Side-chain swaps in a nanobody against a phage gp6-like head-tail connector protein

The target was a phage gp6-like head-tail connector protein: MKVSELTVAELASYCRIAEPTPEDLSFLSQALAATKAYIKSYTGLNDESVDKHDDFVIVVYILVQDMYDNRAMYIDSHIVPNATVETILGMHSVNLL

The starting nanobody, numbered sequentially along its chain, was: DVQLVESGGGLVQAGGSLRLSCAASGFTFSDYNMYWGRQAPGKGREWVSDIEPDGGTAYYASSVKGRFTISRDNAKNTLYLQMNNLKPEDTALYYCVKFDVVGFIMSNVWGQGTQVTVSS

A model of the two together, with the target as the first chain:
């Protein structure tokens, strides 16, 4: 599975939302787009290169679920990076930060 | 710097129409969902509508579905809200909003807003 193939419906299922509201779907859609932008910024990869790494799908699930779980504080929520996320992104990054 | 500048608000009678615009700069507009929020007097902010980066999928609050249409022009970095059949309860400050994740901090960037007043 590729990052570009992920859907809002799959994210709702991963987040265990039985009957997502339009607000839930909008939030997940926004979180997905923002997470894709974040992966590109962190790694320095373009869209095509991001899709070559199937393990970035796991990154998207983790980050979107964290954002959804903390959505009650959505304006100023702080999410601590998961060590697995940092390892996967670092393994495929072209940025030398 | 991210900048969001709304326009197109005004005074209108119930049943009328307005078209709001939001000029965006300082980020890759076509990478992000964009949304409209509003704040009625004495109330908290309310999500109104959201549109995906390519403009193909839109979401609406139940209170505006069928009356409002969100759209975007990625070549002009501009977000739109077509508001038809306006009601007095639509009276609010309308603002365009960018959802962002910066260093694992979720934040909204919002513009100054444009006032919509619907007389009964």
């Amino acid at each position: 599975m590729k990052v570009s193939e992920l859907t809002v419906a799959e994210l709702a299922s991963y987040c265990r939302i039985a009957e997502p509201t339009p607000e839930d779907l909008s939030f997940l859609s926004q979180a997905l787009a923002a997470t894709k932008a974040y992966i590109k910024s962190y790694t320095g990869l373009n869209d095509e290169s991001v899709d070559k790494h199937d393990d970035f799908v796991i990154v998207v699930y983790i980050l979107v679920q964290d954002m959804y779980d903390n959505r009650a504080m959505y304006i100023d929520s702080h999410i601590v990076p998961n060590a697995t996320v940092e390892t996967i992104l670092g393994m495929h990054s072209v940025n030398l930060l | 710097d991210v900048q969001l500048v709304e326009s197109g608000g005004g005074l209108v009678q119930a049943g009328g129409s307005l078209r709001l615009s939001c000029a965006a700069s300082g980020f890759t507009f076509s990478d992000y969902n964009m949304y409209w929020g509003r704040q009625a007097p004495g109330k908290g902010r309310e999500w109104v509508s959201d549109i995906e980066p390519d403009g193909g999928t839109a979401y609406y609050a139940s209170s505006v579905k069928g009356r409002f249409t969100i759209s975007r022009d990625n070549a002009k970095n501009t977000l739109y809200l077509q508001m038809n059949n306006l009601k007095p309860e639509d009276t609010a400050l309308y603002y365009c909003v960018k959802f962002d994740v910066v260093g694992f901090i979720m934040s909204n960037v919002w513009g100054q807003g444009t006032q919509v007043t619907v007389s009964s």

All structures and effects described here came from a structural model and remain plausible but untested predictions.

The first round swapped Y59E in the binder's CDR2, and predicted affinity decreased. Y59 had rested against L25, S26 and S29 on a target helix, whereas the glutamate variant could not be placed reliably on the target. A broad aromatic ring probably covered this uncharged patch better than a smaller, charged side chain could. The starting sequence remained the working design.

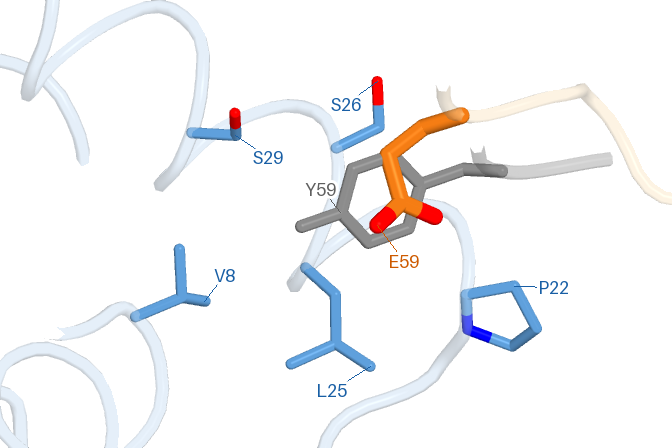
Binder swap Y59E near target L25, S26 and S29, with the old side chain in gray, the new one in orange and target residues in blue. Dashes in these pictures mark polar contacts in a single prediction; the discussion ignores those that don't recur across predictions.

M106L, in CDR3, was computed to be unfavorable in round two. The methionine had nestled among target F27, M67, N70, Y74, S77 and I79, with a hydrogen bond between its backbone and that of S77. With leucine, no dependable binding arrangement emerged. Both residues are hydrophobic, so the site may have needed the reach and flexibility of an unbranched chain.

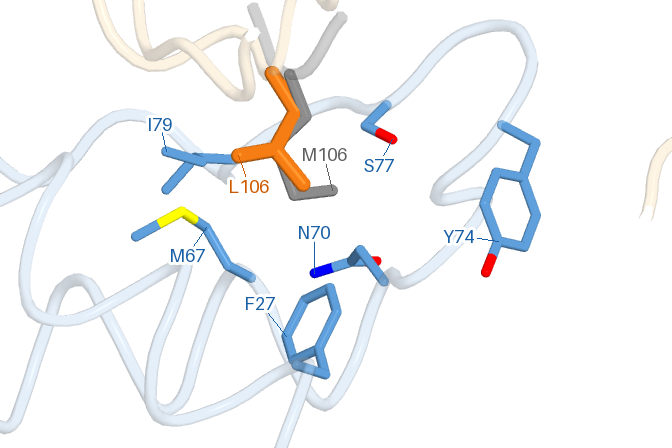
Binder swap M106L among target F27, M67, N70, Y74, S77 and I79.

Round three tried N33A in CDR1, which was expected to hurt. The asparagine had formed a hydrogen bond with target S29 and leaned against Q30. Alanine's methyl group cannot make that bond, which may explain why the model no longer settled on a clear complex.

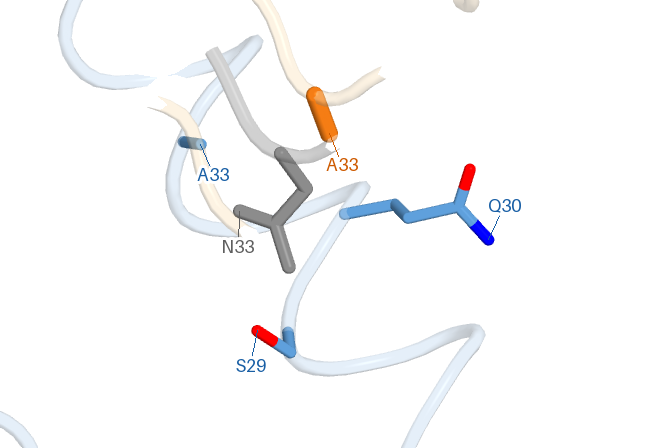
Binder swap N33A beside target S29, Q30 and A33.

In round four, the CDR3 swap F99Y was expected to reduce affinity. F99 had sat among target F27, Q30, A31, A34 and M67, a largely nonpolar group, and the variant's placement was uncertain. Tyrosine adds only a hydroxyl, but burying one requires both room and a hydrogen-bond partner, and this site may have lacked either.

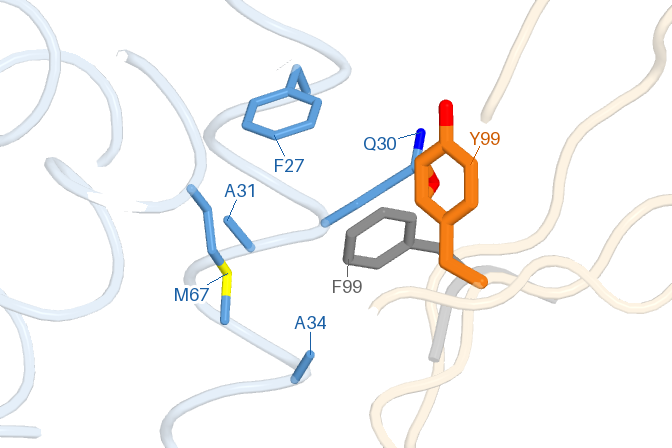
Binder swap F99Y among target F27, Q30, A31, A34 and M67.

With E52L in CDR2, the fifth round, predicted affinity decreased. E52 had lain against target S29 and made a hydrogen bond to it. The leucine variant gave no trustworthy complex to inspect, but a nonpolar side chain would presumably have deprived the serine of a polar partner.

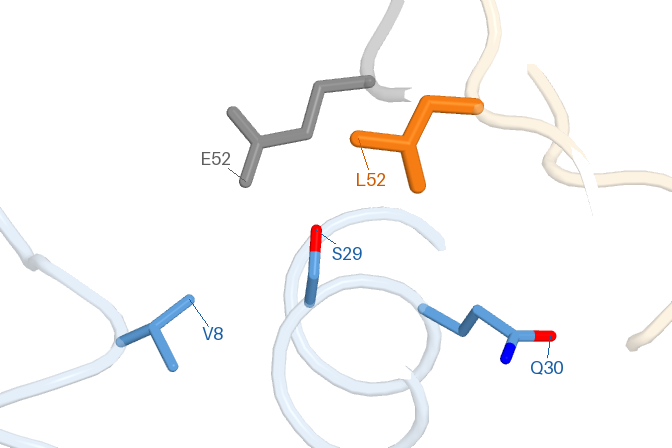
Binder swap E52L near target V8, S29 and Q30.

Round six combined F99Y and F104L in CDR3, and the pair was computed to be unfavorable. F99 had occupied the site around target F27 and M67, while F104 had touched target Y38, L63 and P81 and shared a backbone hydrogen bond with I79. The new contacts could not be assigned. Since F99Y had already fared poorly alone, this result said little about F104L.

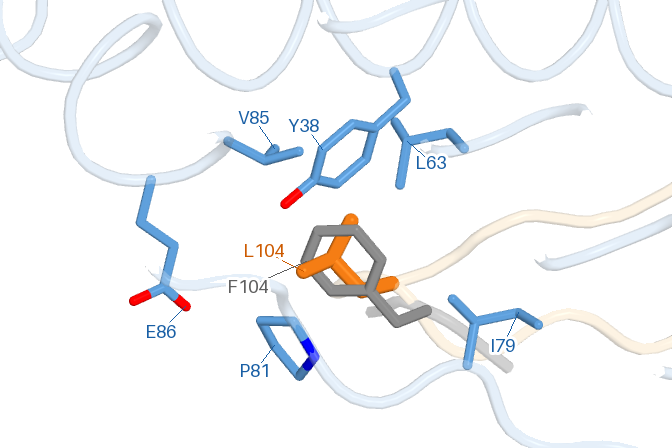
Binder swap F104L near target Y38, L63, I79 and P81.

G103R, in CDR3, left predicted affinity essentially unchanged in round seven. Glycine had only grazed target Y38, and arginine did the same. The large, charged side chain probably stayed mostly in solvent, where it neither obstructed the interface nor added to it. The swap was not kept.

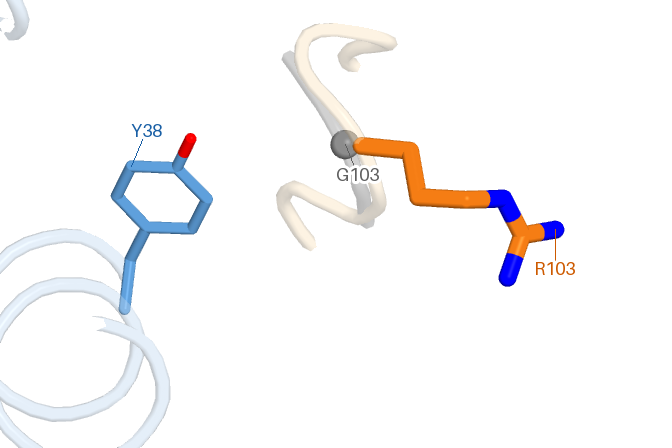
Binder swap G103R beside target Y38.

The eighth round made M106N, which was expected to hurt. Methionine's neighbors had included the target's hydrophobic F27, M67, Y74 and I79, and with asparagine the binder found no convincing position. A short polar amide seemed a poor match for that environment. Together with the leucine result, this suggested that both length and nonpolar character mattered.

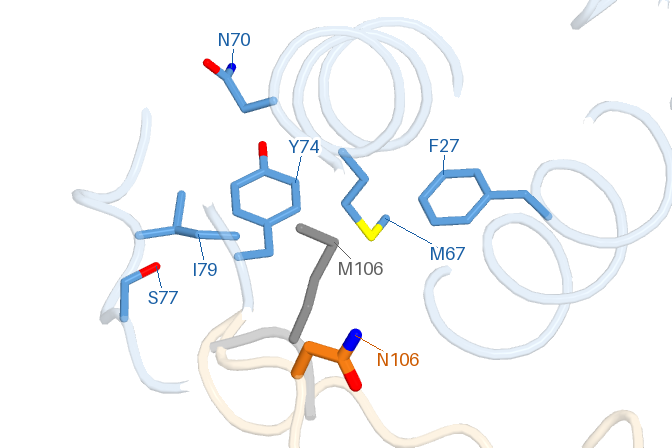
Binder swap M106N among target F27, M67, N70, Y74, S77 and I79.

Round nine paired D50S with E52R in CDR2, and predicted affinity decreased. D50 had hydrogen-bonded to target S26 and touched Q30, while E52 had bonded to target S29. How the variant would sit was unclear. Carboxylates accept hydrogen bonds well from serine hydroxyls, and replacing both probably disrupted that pairing, although the cost could not be divided between the swaps.

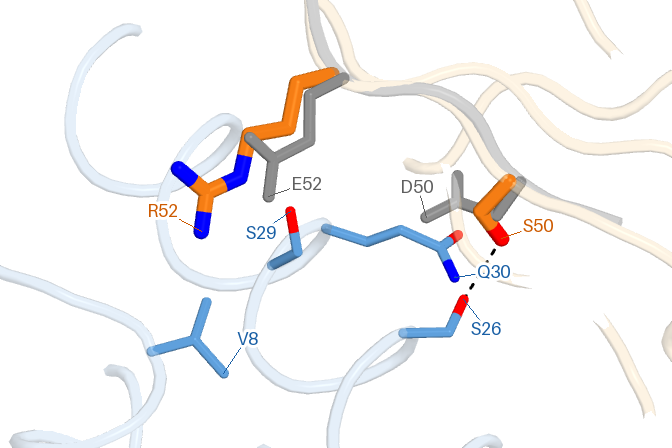
Binder swaps D50S and E52R near target V8, S26, S29 and Q30.

In round ten, E52H was computed to be unfavorable. The model offered no firm arrangement in which histidine took over glutamate's hydrogen bond to target S29. Histidine can form such bonds, so polarity alone was apparently insufficient. Glutamate's reach, flexibility or charge may have been what suited this position.

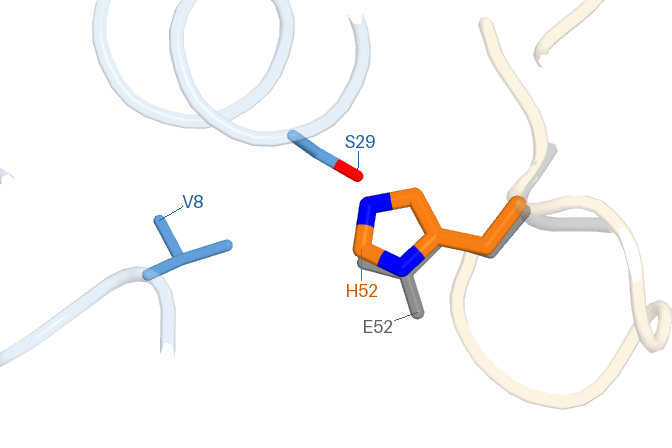
Binder swap E52H, laid onto the earlier design's pose, near target V8 and S29.

Y59M, the swap of round eleven, was expected to reduce affinity. Tyrosine had covered target L25, S26 and S29, but the methionine variant's contacts were unresolved. With a charged and a nonpolar replacement both disfavored, the likeliest common cause was the loss of tyrosine's flat, rigid surface against the helix.

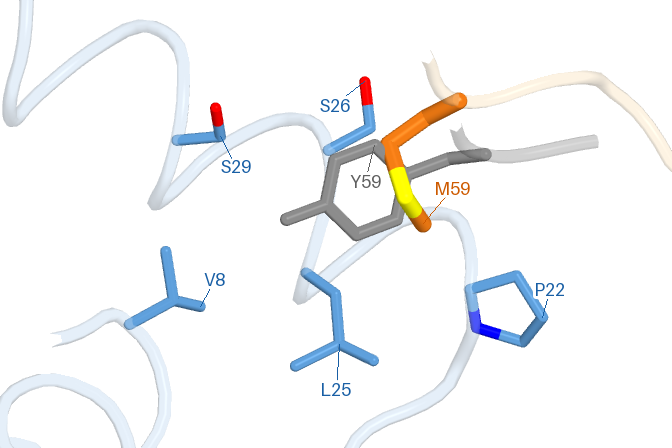
Binder swap Y59M near target P22, L25, S26 and S29.

Round twelve introduced P53L in CDR2 and F99R in CDR3, a combination expected to hurt. P53 had only brushed target A33, whereas F99 had been surrounded by target F27, Q30, A31, A34 and M67. No reliable complex resulted. Putting a charge in that mostly nonpolar site was a plausible cause, but removing proline could also have altered the CDR2 loop. The working design was still the starting sequence.

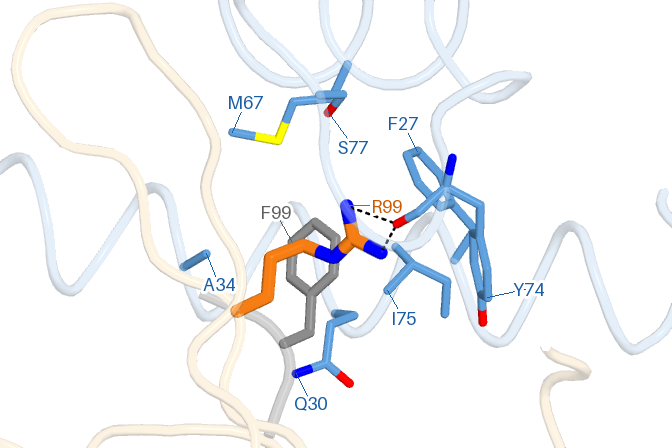
Binder swap F99R near target F27, Q30, A34, M67 and Y74.

In round thirteen, Y32F in CDR1 came with F104L in CDR3, and predicted affinity increased. F32 lay against target A37, as tyrosine had. L104 kept the contacts with target Y38 and P81 and the backbone hydrogen bond to I79, while giving up L63 and settling against I79. Leucine may have fitted better beside this target loop, and dropping the hydroxyl may have suited the nonpolar A37, but neither swap could be credited separately. Both entered the working design.

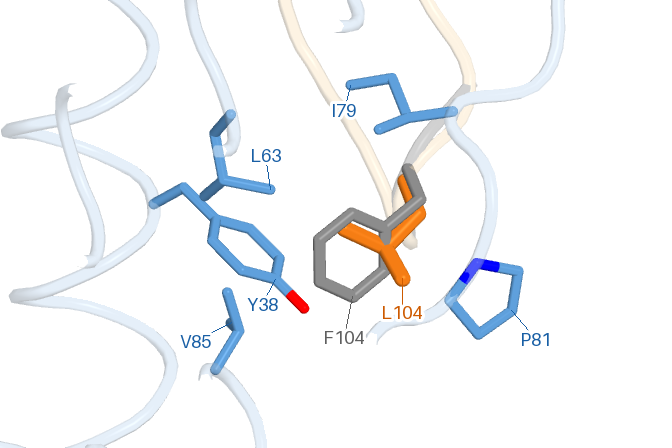
Binder swap F104L among target Y38, L63, I79, P81 and V85.

Round fourteen added I105L in CDR3, which was expected to enhance affinity. In the working design, isoleucine had touched target D76 and H78, while leucine touched only H78. These contacts did not explain the gain, though the two isomers branch at different carbons and so differ in shape and backbone preference. The swap was carried forward.

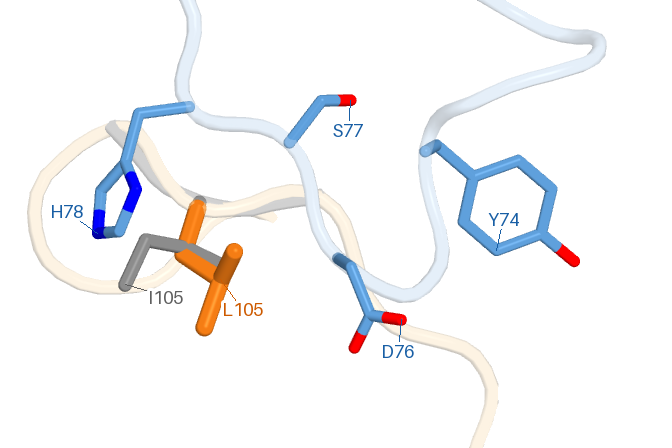
Binder swap I105L near target Y74, D76, S77 and H78.

N108E, also in CDR3, was computed to be favorable in round fifteen. N108 had no consistent target contact in the working design, whereas glutamate rested against target Y74. Binder F99 also gained contact with Y74, and binder M106 lost contact with target I79. Glutamate's extra methylene may have helped it reach the ring as the loop adjusted, and no salt bridge appeared to suggest a charge pairing. E108 joined F32, L104 and L105 in the working design.

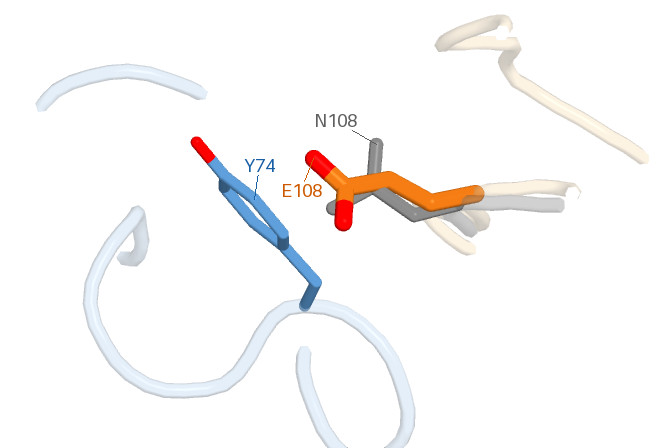
Binder swap N108E beside target Y74.

Round sixteen combined Y59N and M106S, and predicted affinity decreased sharply. Y59 had covered target L25, S26 and S29, and M106 had lain among target M67, N70 and Y74. The model could not position the variant with any certainty. Small polar side chains probably stripped packing from two separate patches at once, in keeping with earlier swaps at each position. Neither change was kept.

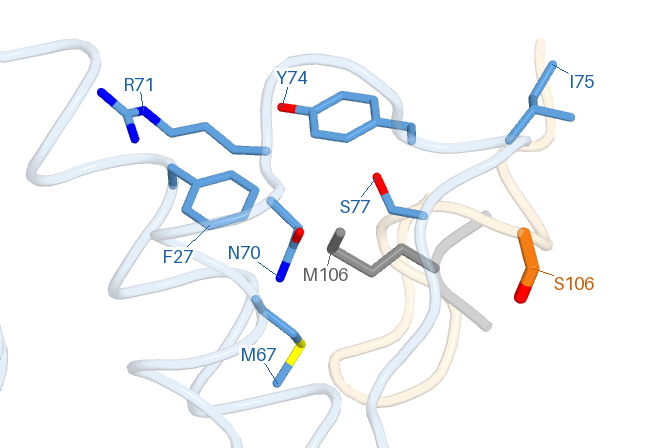
Binder swap M106S, laid onto the earlier design's pose, near target F27, M67, N70 and Y74.

In round seventeen, F32Y together with F99Y was expected to reduce affinity greatly. The restored Y32 only skimmed target A37. Y99 kept target Q30 but lost F27, A31, A34, M67 and Y74. Elsewhere, binder M106 lost target N70 and binder E108 lost target Y74. A new hydrogen bond from binder D50 to target Q30 and a contact from binder M106 to target F27 evidently did not compensate. The lost packing and round four both pointed to the hydroxyl at binder position 99, although F32Y may have contributed. The working design stayed as it was.

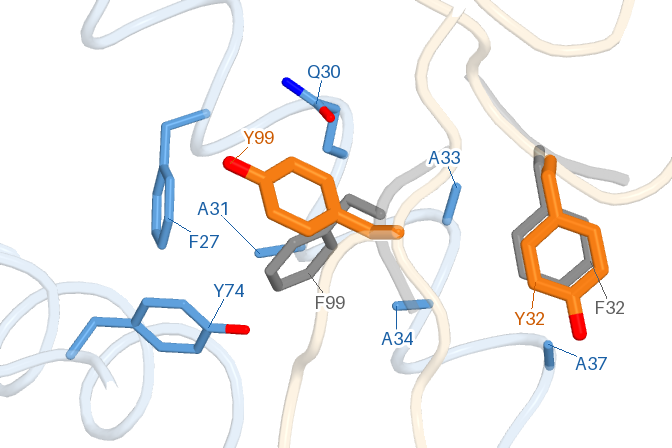
Binder swaps F99Y and F32Y near target F27, Q30, A31, A34, A37 and Y74.

The best design overall carried Y32F, F104L, I105L and N108E. It was computed to be far more favorable than the start, with moderate confidence in its modelled interface.

Its sequence was: DVQLVESGGGLVQAGGSLRLSCAASGFTFSDFNMYWGRQAPGKGREWVSDIEPDGGTAYYASSVKGRFTISRDNAKNTLYLQMNNLKPEDTALYYCVKFDVVGLLMSEVWGQGTQVTVSS

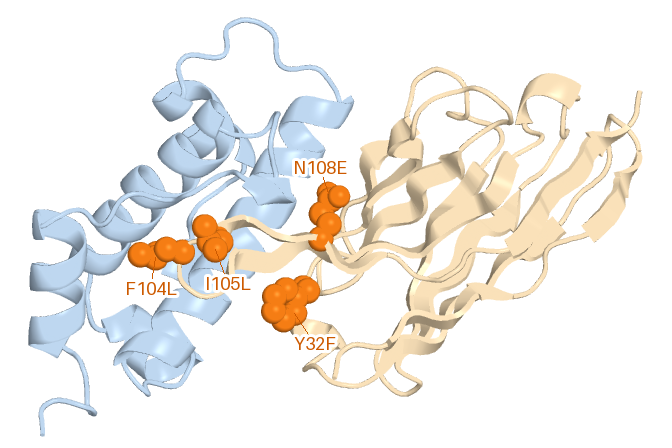
The whole final complex, with the target in pale blue, the binder in pale orange and the side chains that differ from the start as orange spheres.

Taken together, the predictions favored a binder with a hydrophobic center in CDR3. That meant phenylalanine at position 99, against target F27, Q30, A31, A34, M67 and Y74, and a long, flexible methionine at 106, against target M67, N70 and Y74. Around this center they favored leucine at binder position 105 by target H78 and glutamate at 108 by target Y74. Binder F32 and L104 were favored as a pair, meeting target A37 and Y38 respectively, with the backbone hydrogen bond to target I79 preserved. Binder position 103 accepted either glycine or arginine.

Along the target helix bearing S26, S29 and Q30, the predictions favored hydrogen-bonding side chains, namely binder N33, D50 and E52, flanked by the aromatic Y59. Binder Y35 and W47 also lined this helix, and binder D31 formed a salt bridge with target K40 while lying near the like-charged target D47, but those positions were not varied.

The changes to avoid in the binder, by these predictions, were a hydroxyl and probably a charge at 99, a branched or short polar side chain at 106, loss of the ring at 59, and replacement of the hydrogen-bond partners of the target's serines.